The surface that the binder covers on UPF0284 protein Ple7327_0359, from Cyanophyceae, consists of an extended loop, a short strand and parts of nearby helices. It mixes hydrophobic side chains with charged and polar ones. The binder is a minibinder of 73 residues. All structures and binding changes described here come from computational prediction, not from laboratory measurement.

The target sequence is: MIQIYTEIERGQKWIEKYQKCRPVFACMLGFTATGLISGISAAGATPNDRKHTAIADAEFLINGSQFPPKYPLPPLTVGASPVFISRAVVETLNIPVYLFNAGLPYPPAVPFIDLGGIPANCLTSGKALPLETVRHLFAQGMKWGEKLATEVLDSYLILGECVVGGTTTALAILTGLGIEAAGKVNSSHPQCNHAQKWSVVREGLEKAGCSSRIDPFTLVAAVGDPMQIVVAGMAIAASRQVGVMLAGGTQMLAVYALMQAIIQHLDKPVNLEQIVVGTTRWVAEDPTGDTVGLAVAIANAPLLATQLSFANSSYPQLQAYERGYVKEGVGAGGCAIAAYLYQNWINERLVGAIEALIESYYKK

The starting binder is: MSLFDQVRDLLEEQNIRVPGFENDEDIDEISFDDDDLPEDLSFESIKREGGYWQLRFRDPDTGEIYTLRFKIR

A model of the two together, with the target as the first chain:
């Protein structure tokens, strides 16, 4: 159920170390007005609906299908939200969930930890966040990473995200760090809008006057989003004591690169042997990008992916993942990896749990 | 100090926001596992059952779990 795509020996050691361990899942909720650009993301029916995508996913992650939502998930059209994967795992395996607000325009309708951030402006402005907010969020990430490590003990922390437009801010961070990422990033659509993402990124970096030697905090302030800097801090701090799985594709590869730049900039201690990137097969093998090539380019980031398959699902909206829709989000790949590591869930078991949630939520 | 006040202080100290947990008047059937809240509790998880919120906290020194349970009116 797990394939290792890069850093085979590091990945294998990490998998062996954390077999039969119950992880903790920390989900970082953020917002960037970049996600409101027409065509930039397939999430939400309208740009305005995209302001609610994260809080709808957060509410379902906590409540499941048992309660009427204040912010409902969108109707089933092309593809089901990846939160159904994450919820199926955390609910069934009783995985503790921490919900963090790194910078949302509206708070979720469920309890959450407030990190004191704000929504990011569109990265085309070159002024995504105030630098003082970026530094504050990094410190909060470090603080919570240390705290969560004491709760996780001899296990690992899954760091997930929910940020609409987050692959574009990821491209901006990777490009600003000097990594050749154009054309390699993922999207939630079978046809990736690389030219649009590149145009948006180029505009933002030019307006900010970013050079190839920009410090990582100034870069995030210029073109980043609040999730990126929190997760970077959390991963650095937690890795000193426990395992860390950066649960995502392109966005978490950008966090990995950002984390390394911060470590070098501040000379911070980190245990890189404790950190992996965990995603879905649809992201790792995305024919419209180059996820593996990107992982290699980022100082050989170790890339794992669940082999979860929806090919035999009775739901066309799950089969859509096989056709290149949705692919990842809300820590879905990492949660699927955890189901295998913790209790050896095979594909049919996981698909069955996901289908049951979809039926309960939409066919009431 | 009321249980509501103690819980509010715990939630504020941890920067935990609970929608609807604004005033004592808005909270029904509040309970916690201990009459005196331990220091340095770490938030663990959220669960919703039958109209109640259940927030679990861990004492990092002892590993003991404390459950806050309440209903929003």
């Amino acid at each position: 159920m797990i394939q290792i795509y890069t850093e085979i020996e590091r990945g294998q050691k990490w998998i062996e170390k954390y077999q039969k361990c119950r992880p903790v899942f920390a989900c970082m909720l953020g917002f960037t007005a970049t996600g409101l650009i027409s065509g930039i993301s397939a999430a939400g029916a309208t740009p305005n609906d995209r302001k609610h995508t994260a809080i709808a996913d957060a509410e379902f992650l906590i409540n499941g299908s048992q309660f009427p939502p204040k912010y409902p998930l969108p109707p089933l059209t092309v593809g089901a939200s990846p939160v159904f994967i994450s919820r199926a795992v955390v609910e069934t395996l009783n995985i503790p969930v921490y919900l963090f607000n790194a910078g949302l325009p509206y708070p979720p309708a469920v309890p959450f930890i407030d990190l004191g951030g704000i929504p990011a402006n569109c990265l085309t402005s070159g002024k995504a966040l105030p630098l003082e907010t970026v530094r504050h969020l990094f410190a909060q990430g470090m603080k919570w990473g240390e705290k969560l490590a004491t709760e996780v003990l001899d296990s690992y922390l899954i760091l997930g995200e929910c940020v609409v437009g987050g692959t574009t801010t990821a491209l901006a961070i990777l490009t600003g760090l000097g990594i050749e990422a154009a054309g390699k990033v993922n999207s939630s659509h079978p046809q990736c809008n690389h030219a649009q993402k590149w145009s948006v990124v180029r505009e933002g970096l030019e307006k900010a006057g970013c050079s190839s030697r920009i410090d990582p905090f100034t870069l995030v302030a210029a073109v980043g989003d609040p999730m990126q800097i929190v997760v970077a801090g959390m991963a650095i701090a937690a890795s000193r004591q426990v395992g860390v799985m950066l649960a995502g594709g392109t966005q978490m590869l950008a966090v990995y690169a950002l984390m390394q730049a911060i470590i070098q900039h501040l000379d911070k201690p980190v245990n890189l042997e404790q950190i992996v990137v965990g995603t879905t097969r649809w992201v790792a093998e995305d024919p419209t990008g180059d996820t593996v090539g990107l992982a290699v380019a980022i100082a050989n980031a170790p890339l794992l992916a669940t082999q979860l398959s929806f090919a035999n699902s009775s739901y066309p909206q799950l089969q859509a993942y096989e056709r290149g829709y949705v692919k990842e989000g809300v820590g879905a790949g990492g949660c699927a990896i955890a189901a295998y590591l913790y209790q050896n869930w095979i594909n049919e078991r996981l698909v069955g749990a996901i289908e049951a949630l979809i039926e309960s939520y939409y066919k009431k | 100090m009321s249980l509501f006040d103690q819980v509010r202080d715990l939630l504020e100290e941890q920067n935990i926001r609970v929608p609807g947990f604004e005033n004592d008047e808005d909270i029904d059937e509040i309970s916690f596992d201990d009459d005196d809240l331990p220091e340095d509790l770490s938030f663990e998880s959220i669960k919703r059952e039958g109209g109640y919120w259940q927030l679990r906290f861990r004492d990092p020194d002892t590993g003991e779990i404390y459950t806050l349970r309440f209903k929003i009116r």

At the outset, binder residues 15 to 19 run along the target loop from A109 to D114, while the binder's sheet meets target I62, F67, Y98 and E151. Each trial modifies the incumbent, the best design so far, and is compared with it. All substitutions are in the binder.

In the first trial, R17K with V18Y renders the binder less potent in predicted binding. R17 had a backbone hydrogen bond to target F112 and a salt bridge to D114, and V18 rested against target P111. The variant cannot be placed reliably on the target, so its contacts are unknown and neither substitution can be singled out.

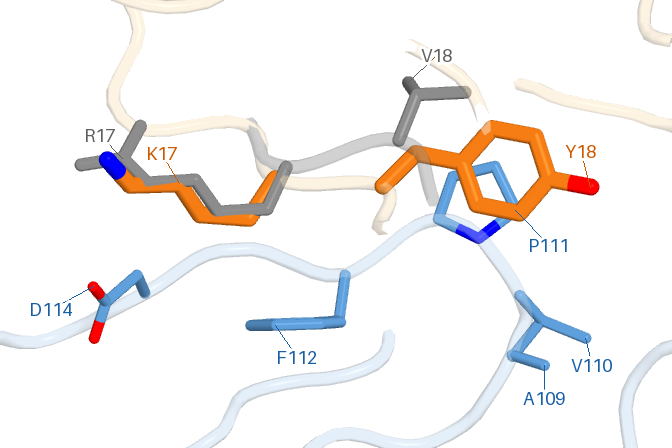
R17K and V18Y beside target P111, F112 and D114, with old side chains in gray, new ones in orange and target residues in blue. Throughout, dashed lines are the polar contacts of just the one model drawn; the text follows the consensus of the predictions, so the two can differ.

After N15Q, the binder is predicted to bind more tightly. Asparagine at this loop position offered only a backbone hydrogen bond to target D114. Glutamine keeps it, adds hydrogen bonds to the target's D114 backbone, Q140, K143 and W144, and lies against W144. One extra methylene apparently brings the amide within reach of the target helix. N15Q is carried forward.

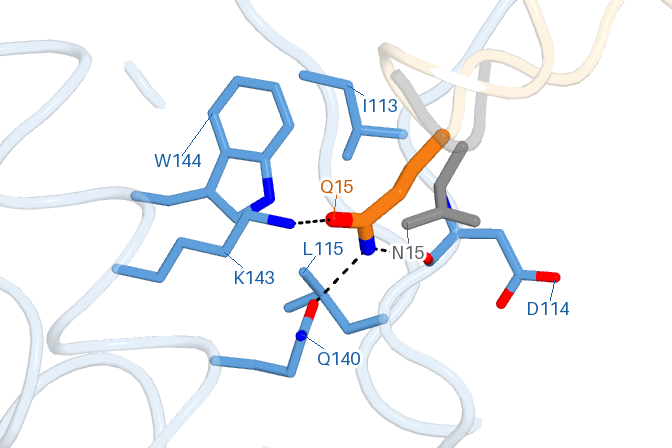
N15Q with target D114, Q140, K143 and W144.

The predicted binding outcome for Q15N, F43L and I46V, relative to the incumbent, is a loss. Reverting position 15 removes the glutamine's network. L43 keeps a backbone hydrogen bond to target Y98 but loses the phenyl ring's packing against Y98 and I113, whereas V46 still meets target P111. Positions 15 and 43 are therefore both plausible sources of the loss.

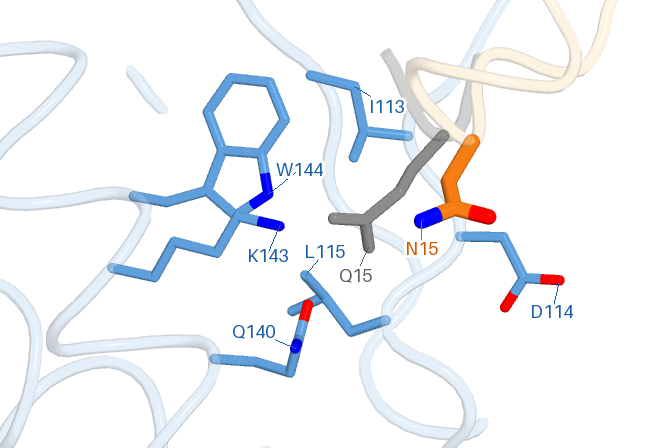
Q15N with target D114, Q140, K143 and W144.

If Q15M and S42I are applied, binding is expected to fall sharply. Methionine has length but no amide, and retains only the backbone bond to target D114. On the binder's second strand, isoleucine replaces the serine's hydrogen bond to target E151 with glancing contact at K147 and E151. Both substitutions put hydrophobic groups among polar partners, which may explain their joint cost.

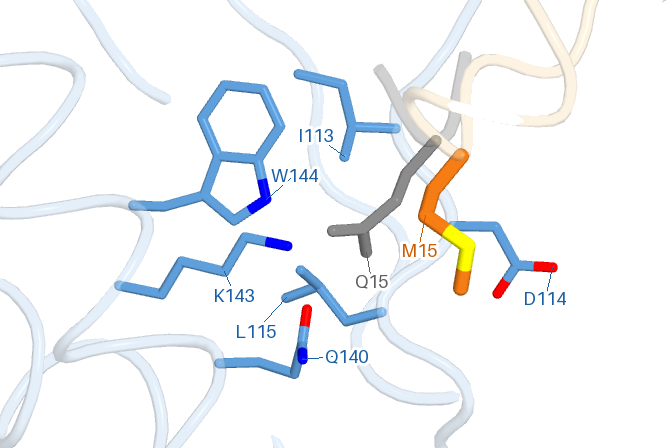
Q15M with target D114, Q140, K143 and W144.

Together, Q14M, Q15H and I46V render the binder far less potent in predicted binding. Position 14, in the first helix, only grazes the target before and after, and V46 keeps target P111 while adding I62. The clearest change is at H15, which holds only the backbone bond to target D114. Histidine is polar, but its rigid ring seems unable to reproduce the amide's geometry.

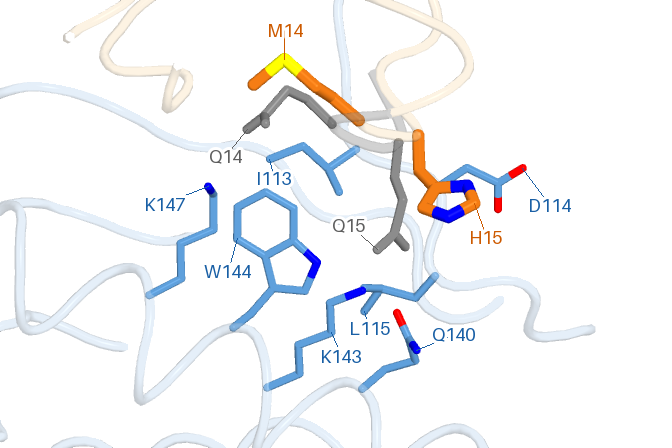
Q15H and Q14M with target D114, Q140, K143, W144 and K147.

After E44V and W53Y, the binder is expected to bind more tightly. Valine preserves the strand's backbone bond to target Y98 and removes a negative charge close to target E151, presumably easing repulsion. On the third strand, tyrosine covers target I62, V110 and P111 as tryptophan did, and adds a hydrogen bond to N63. Although binder S42 loses its bond to E151, the pair enters the incumbent, with their separate contributions unknown.

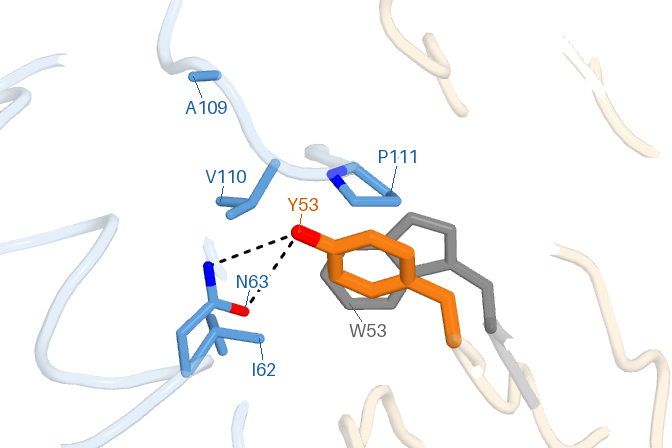
W53Y with target I62, N63, V110 and P111.

For P19G, R48Q and R58A, the predicted outcome against the incumbent is a large loss. Glycine gives up the proline's packing on target A109, V110 and P111, and probably loosens the binder loop. Alanine abandons the arginine's packing and salt bridge with target E151. Q48 still lies against target N63 and F67, so suspicion falls mainly on the other two.

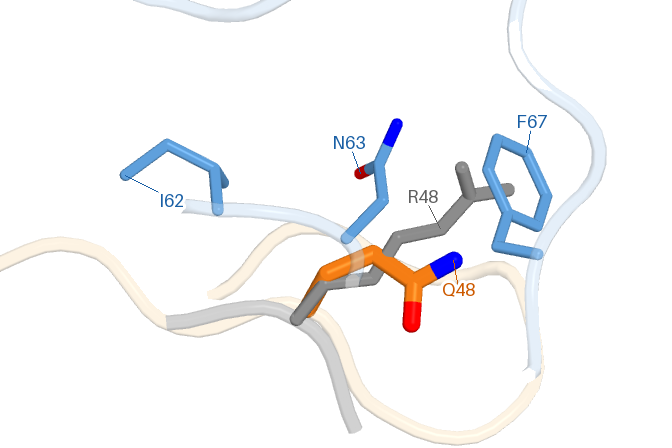
R48Q with target I62, N63 and F67.

If Q15S and V44Y are introduced, predicted binding drops steeply. Serine keeps the backbone bond to target D114 but appears too short to reach Q140, K143 and W144. Y44 retains its backbone bond to target Y98 and leans on E151, while binder Y53 loses its bond to target N63. The added aromatic contact evidently does not make up for these losses.

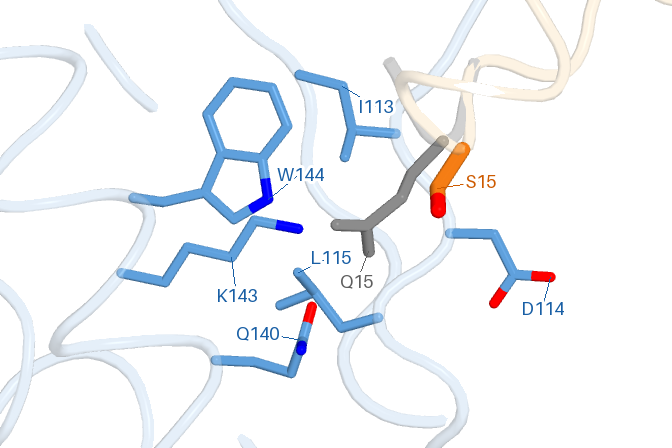
Q15S with target D114, Q140, K143 and W144.

The combination of S42N, G50D and F70I renders the binder more potent in predicted binding. Position 42 brushes target E151 before and after, now brushing K147 too, and loop position 50 stays at the fringe of target F67. On the fourth strand, I70 loses a marginal contact with target P111, and binder Y53 again loses its bond to target N63. These contacts do not explain the gain, but all three substitutions are retained.

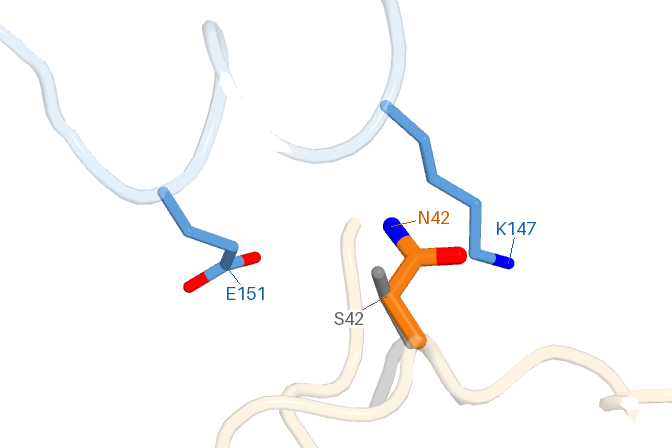
S42N with target K147 and E151.

After R17K, R48M and R58Y, the binder is predicted to bind much more loosely. K17 keeps its backbone bond and packing but loses the salt bridge to target D114, and Y58 loses the one to E151. M48 gives up the arginine's hydrogen bond to target N63 and its contact with F67, turning to Q66, to which binder D50 also gains a backbone bond. With three arginines replaced at once, this trial cannot apportion the cost.

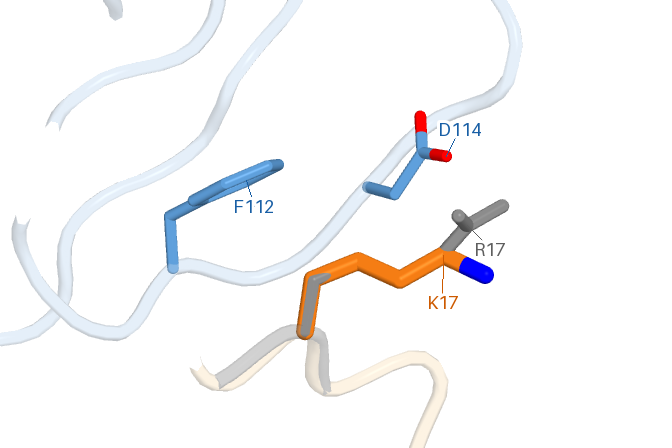
R17K with target F112 and D114.

Compared with the incumbent, the predicted binding outcome for Q14E is a wash. Glutamine skimmed target I113, W144 and K147, whereas glutamate forms a salt bridge with K147. An ion pair at the rim may recover little more than the cost of displacing water. The incumbent keeps Q14.

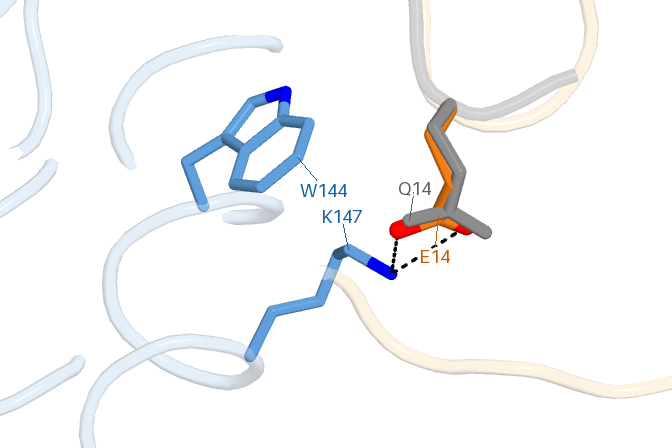
Q14E with target W144 and K147.

If R17P is applied, binding is predicted to go down greatly, and the model no longer settles on a trustworthy arrangement. Proline has no backbone NH and restricts the chain's shape, so it plausibly disrupts the backbone pairing with target F112. It also removes the side chain that met F112 and D114.

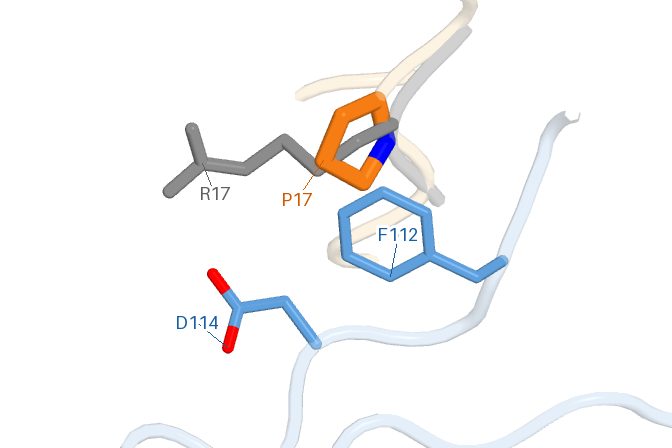
R17P with target F112 and D114.

On its own, R58Y renders the binder far less potent in predicted binding. Arginine on the third strand lay against target E151 and paired with its charge, while neutral tyrosine makes only passing contact. This isolates position 58 as important, probably through the salt bridge, and could by itself account for the earlier loss with R17K and R48M.

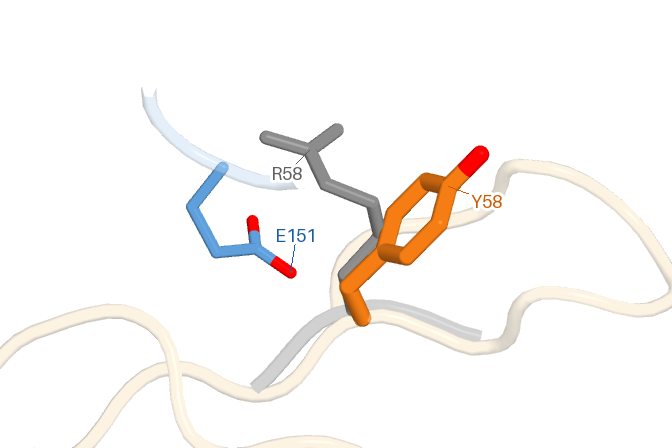
R58Y with target E151.

After D24P, L37V and E49K, the binder is predicted to bind more tightly. Loop positions 24 and 37 have no lasting target contact in either form, K49 newly grazes target F67, and binder S45 loses its packing against target P96. The contacts offer no explanation, though a stiffer loop or a less negative binder might contribute. All three pass into the incumbent.

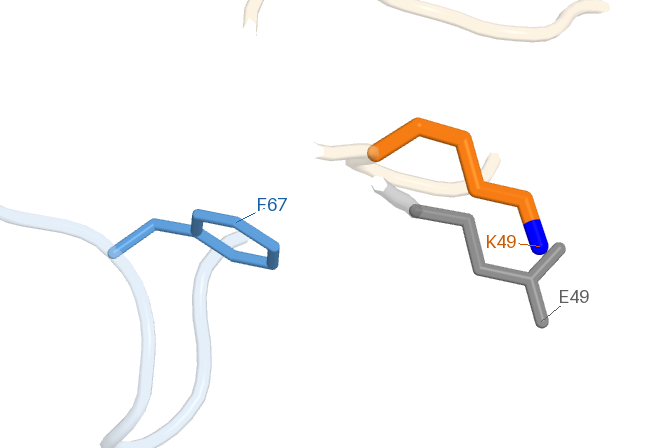
E49K with target F67.

With the incumbent as reference, the predicted outcome for P19N, D50A and R58I is a large loss. The variant has no dependable placement, so only the former contacts can be read. P19 fitted against target A109, V110 and P111, D50 was peripheral, and R58 paired with target E151. Losing that charge pair is a likely cause, perhaps compounded by a polar residue facing the nonpolar loop.

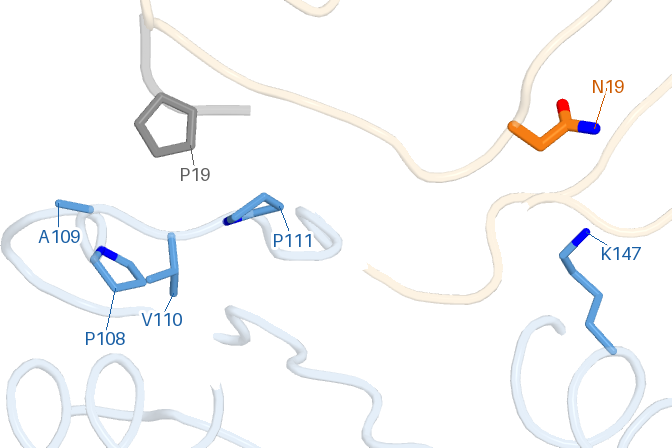
P19N with target A109, V110 and P111, the variant laid onto the earlier design's pose.

If Q14M, R17Q and F43Y are applied, binding is expected to stay flat. M14 remains marginal, and Y43 preserves the phenylalanine's contacts with target Y98 and I113. Q17 keeps its backbone bond and packing with target F112 but loses the D114 salt bridge. That bridge thus seems dispensable here, although new contacts from binder N42 to target E151 and binder S45 to target P96 may compensate. The incumbent is unchanged.

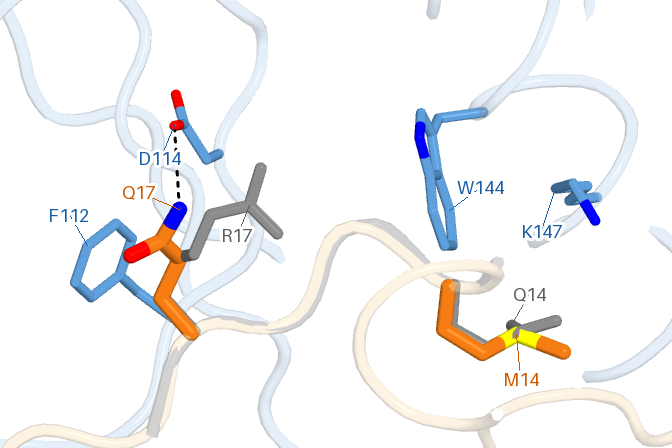
R17Q and Q14M with target F112, D114, W144 and K147.

The set K47E, R48K and Y53F renders the binder less potent in predicted binding. E47 loses the lysine's hydrogen bond to target N94. K48 still lies against target N63 and F67 but loses the bond to N63 and contact with I62. F53 meets target V110 and P111 but lacks the hydroxyl that, in the incumbent, bonds to the A109 backbone. The loss may be spread across these polar contacts.

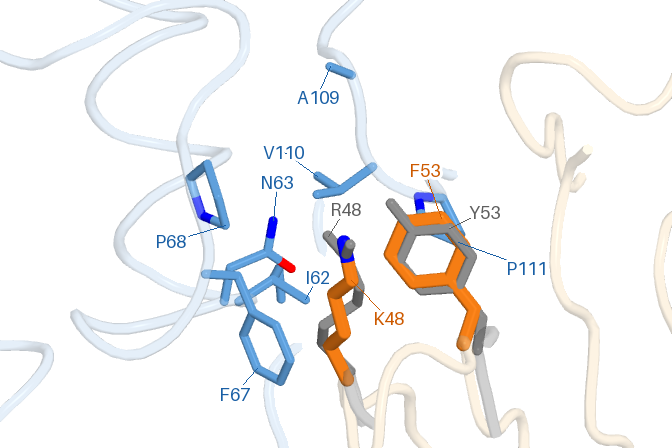
Y53F and R48K with target I62, N63, F67, A109, V110 and P111.

The best design overall carries N15Q, D24P, L37V, S42N, E44V, E49K, G50D, W53Y and F70I. It is predicted to bind far better than the starting binder, and its interface is modelled with confidence.

Its sequence is: MSLFDQVRDLLEEQQIRVPGFENPEDIDEISFDDDDVPEDLNFVSIKRKDGYYQLRFRDPDTGEIYTLRIKIR

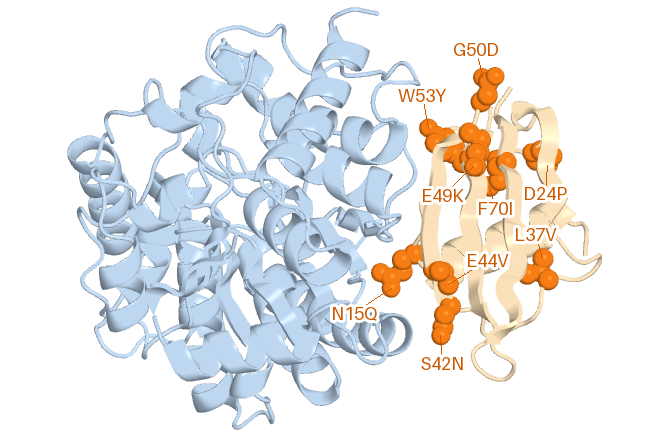
The whole final complex, with the target in pale blue, the binder in pale orange and side chains that differ from the start as orange spheres.

For this target, the predictions most clearly favor glutamine at binder position 15, reaching target Q140, K143 and W144, and arginine at 58, opposite target E151. Every variant that replaces either fares worse. The predictions also favor backbone pairing with target F112, D114 and Y98, so proline at binder position 17 is to be avoided, whereas the charge there appears negotiable.

The remaining preferences rest on combined substitutions and are less certain. The target's nonpolar stretch from A109 to P111 appears to suit binder V18, P19 and a tyrosine at 53, with an aliphatic residue at 46. Target Y98 and I113 suit an aromatic ring at binder position 43, and target N94 and N63 suit the hydrogen bond donors of binder K47 and R48. A negative charge at binder position 44, close to target E151, seems best avoided, and adding a salt bridge from position 14 brings no predicted benefit.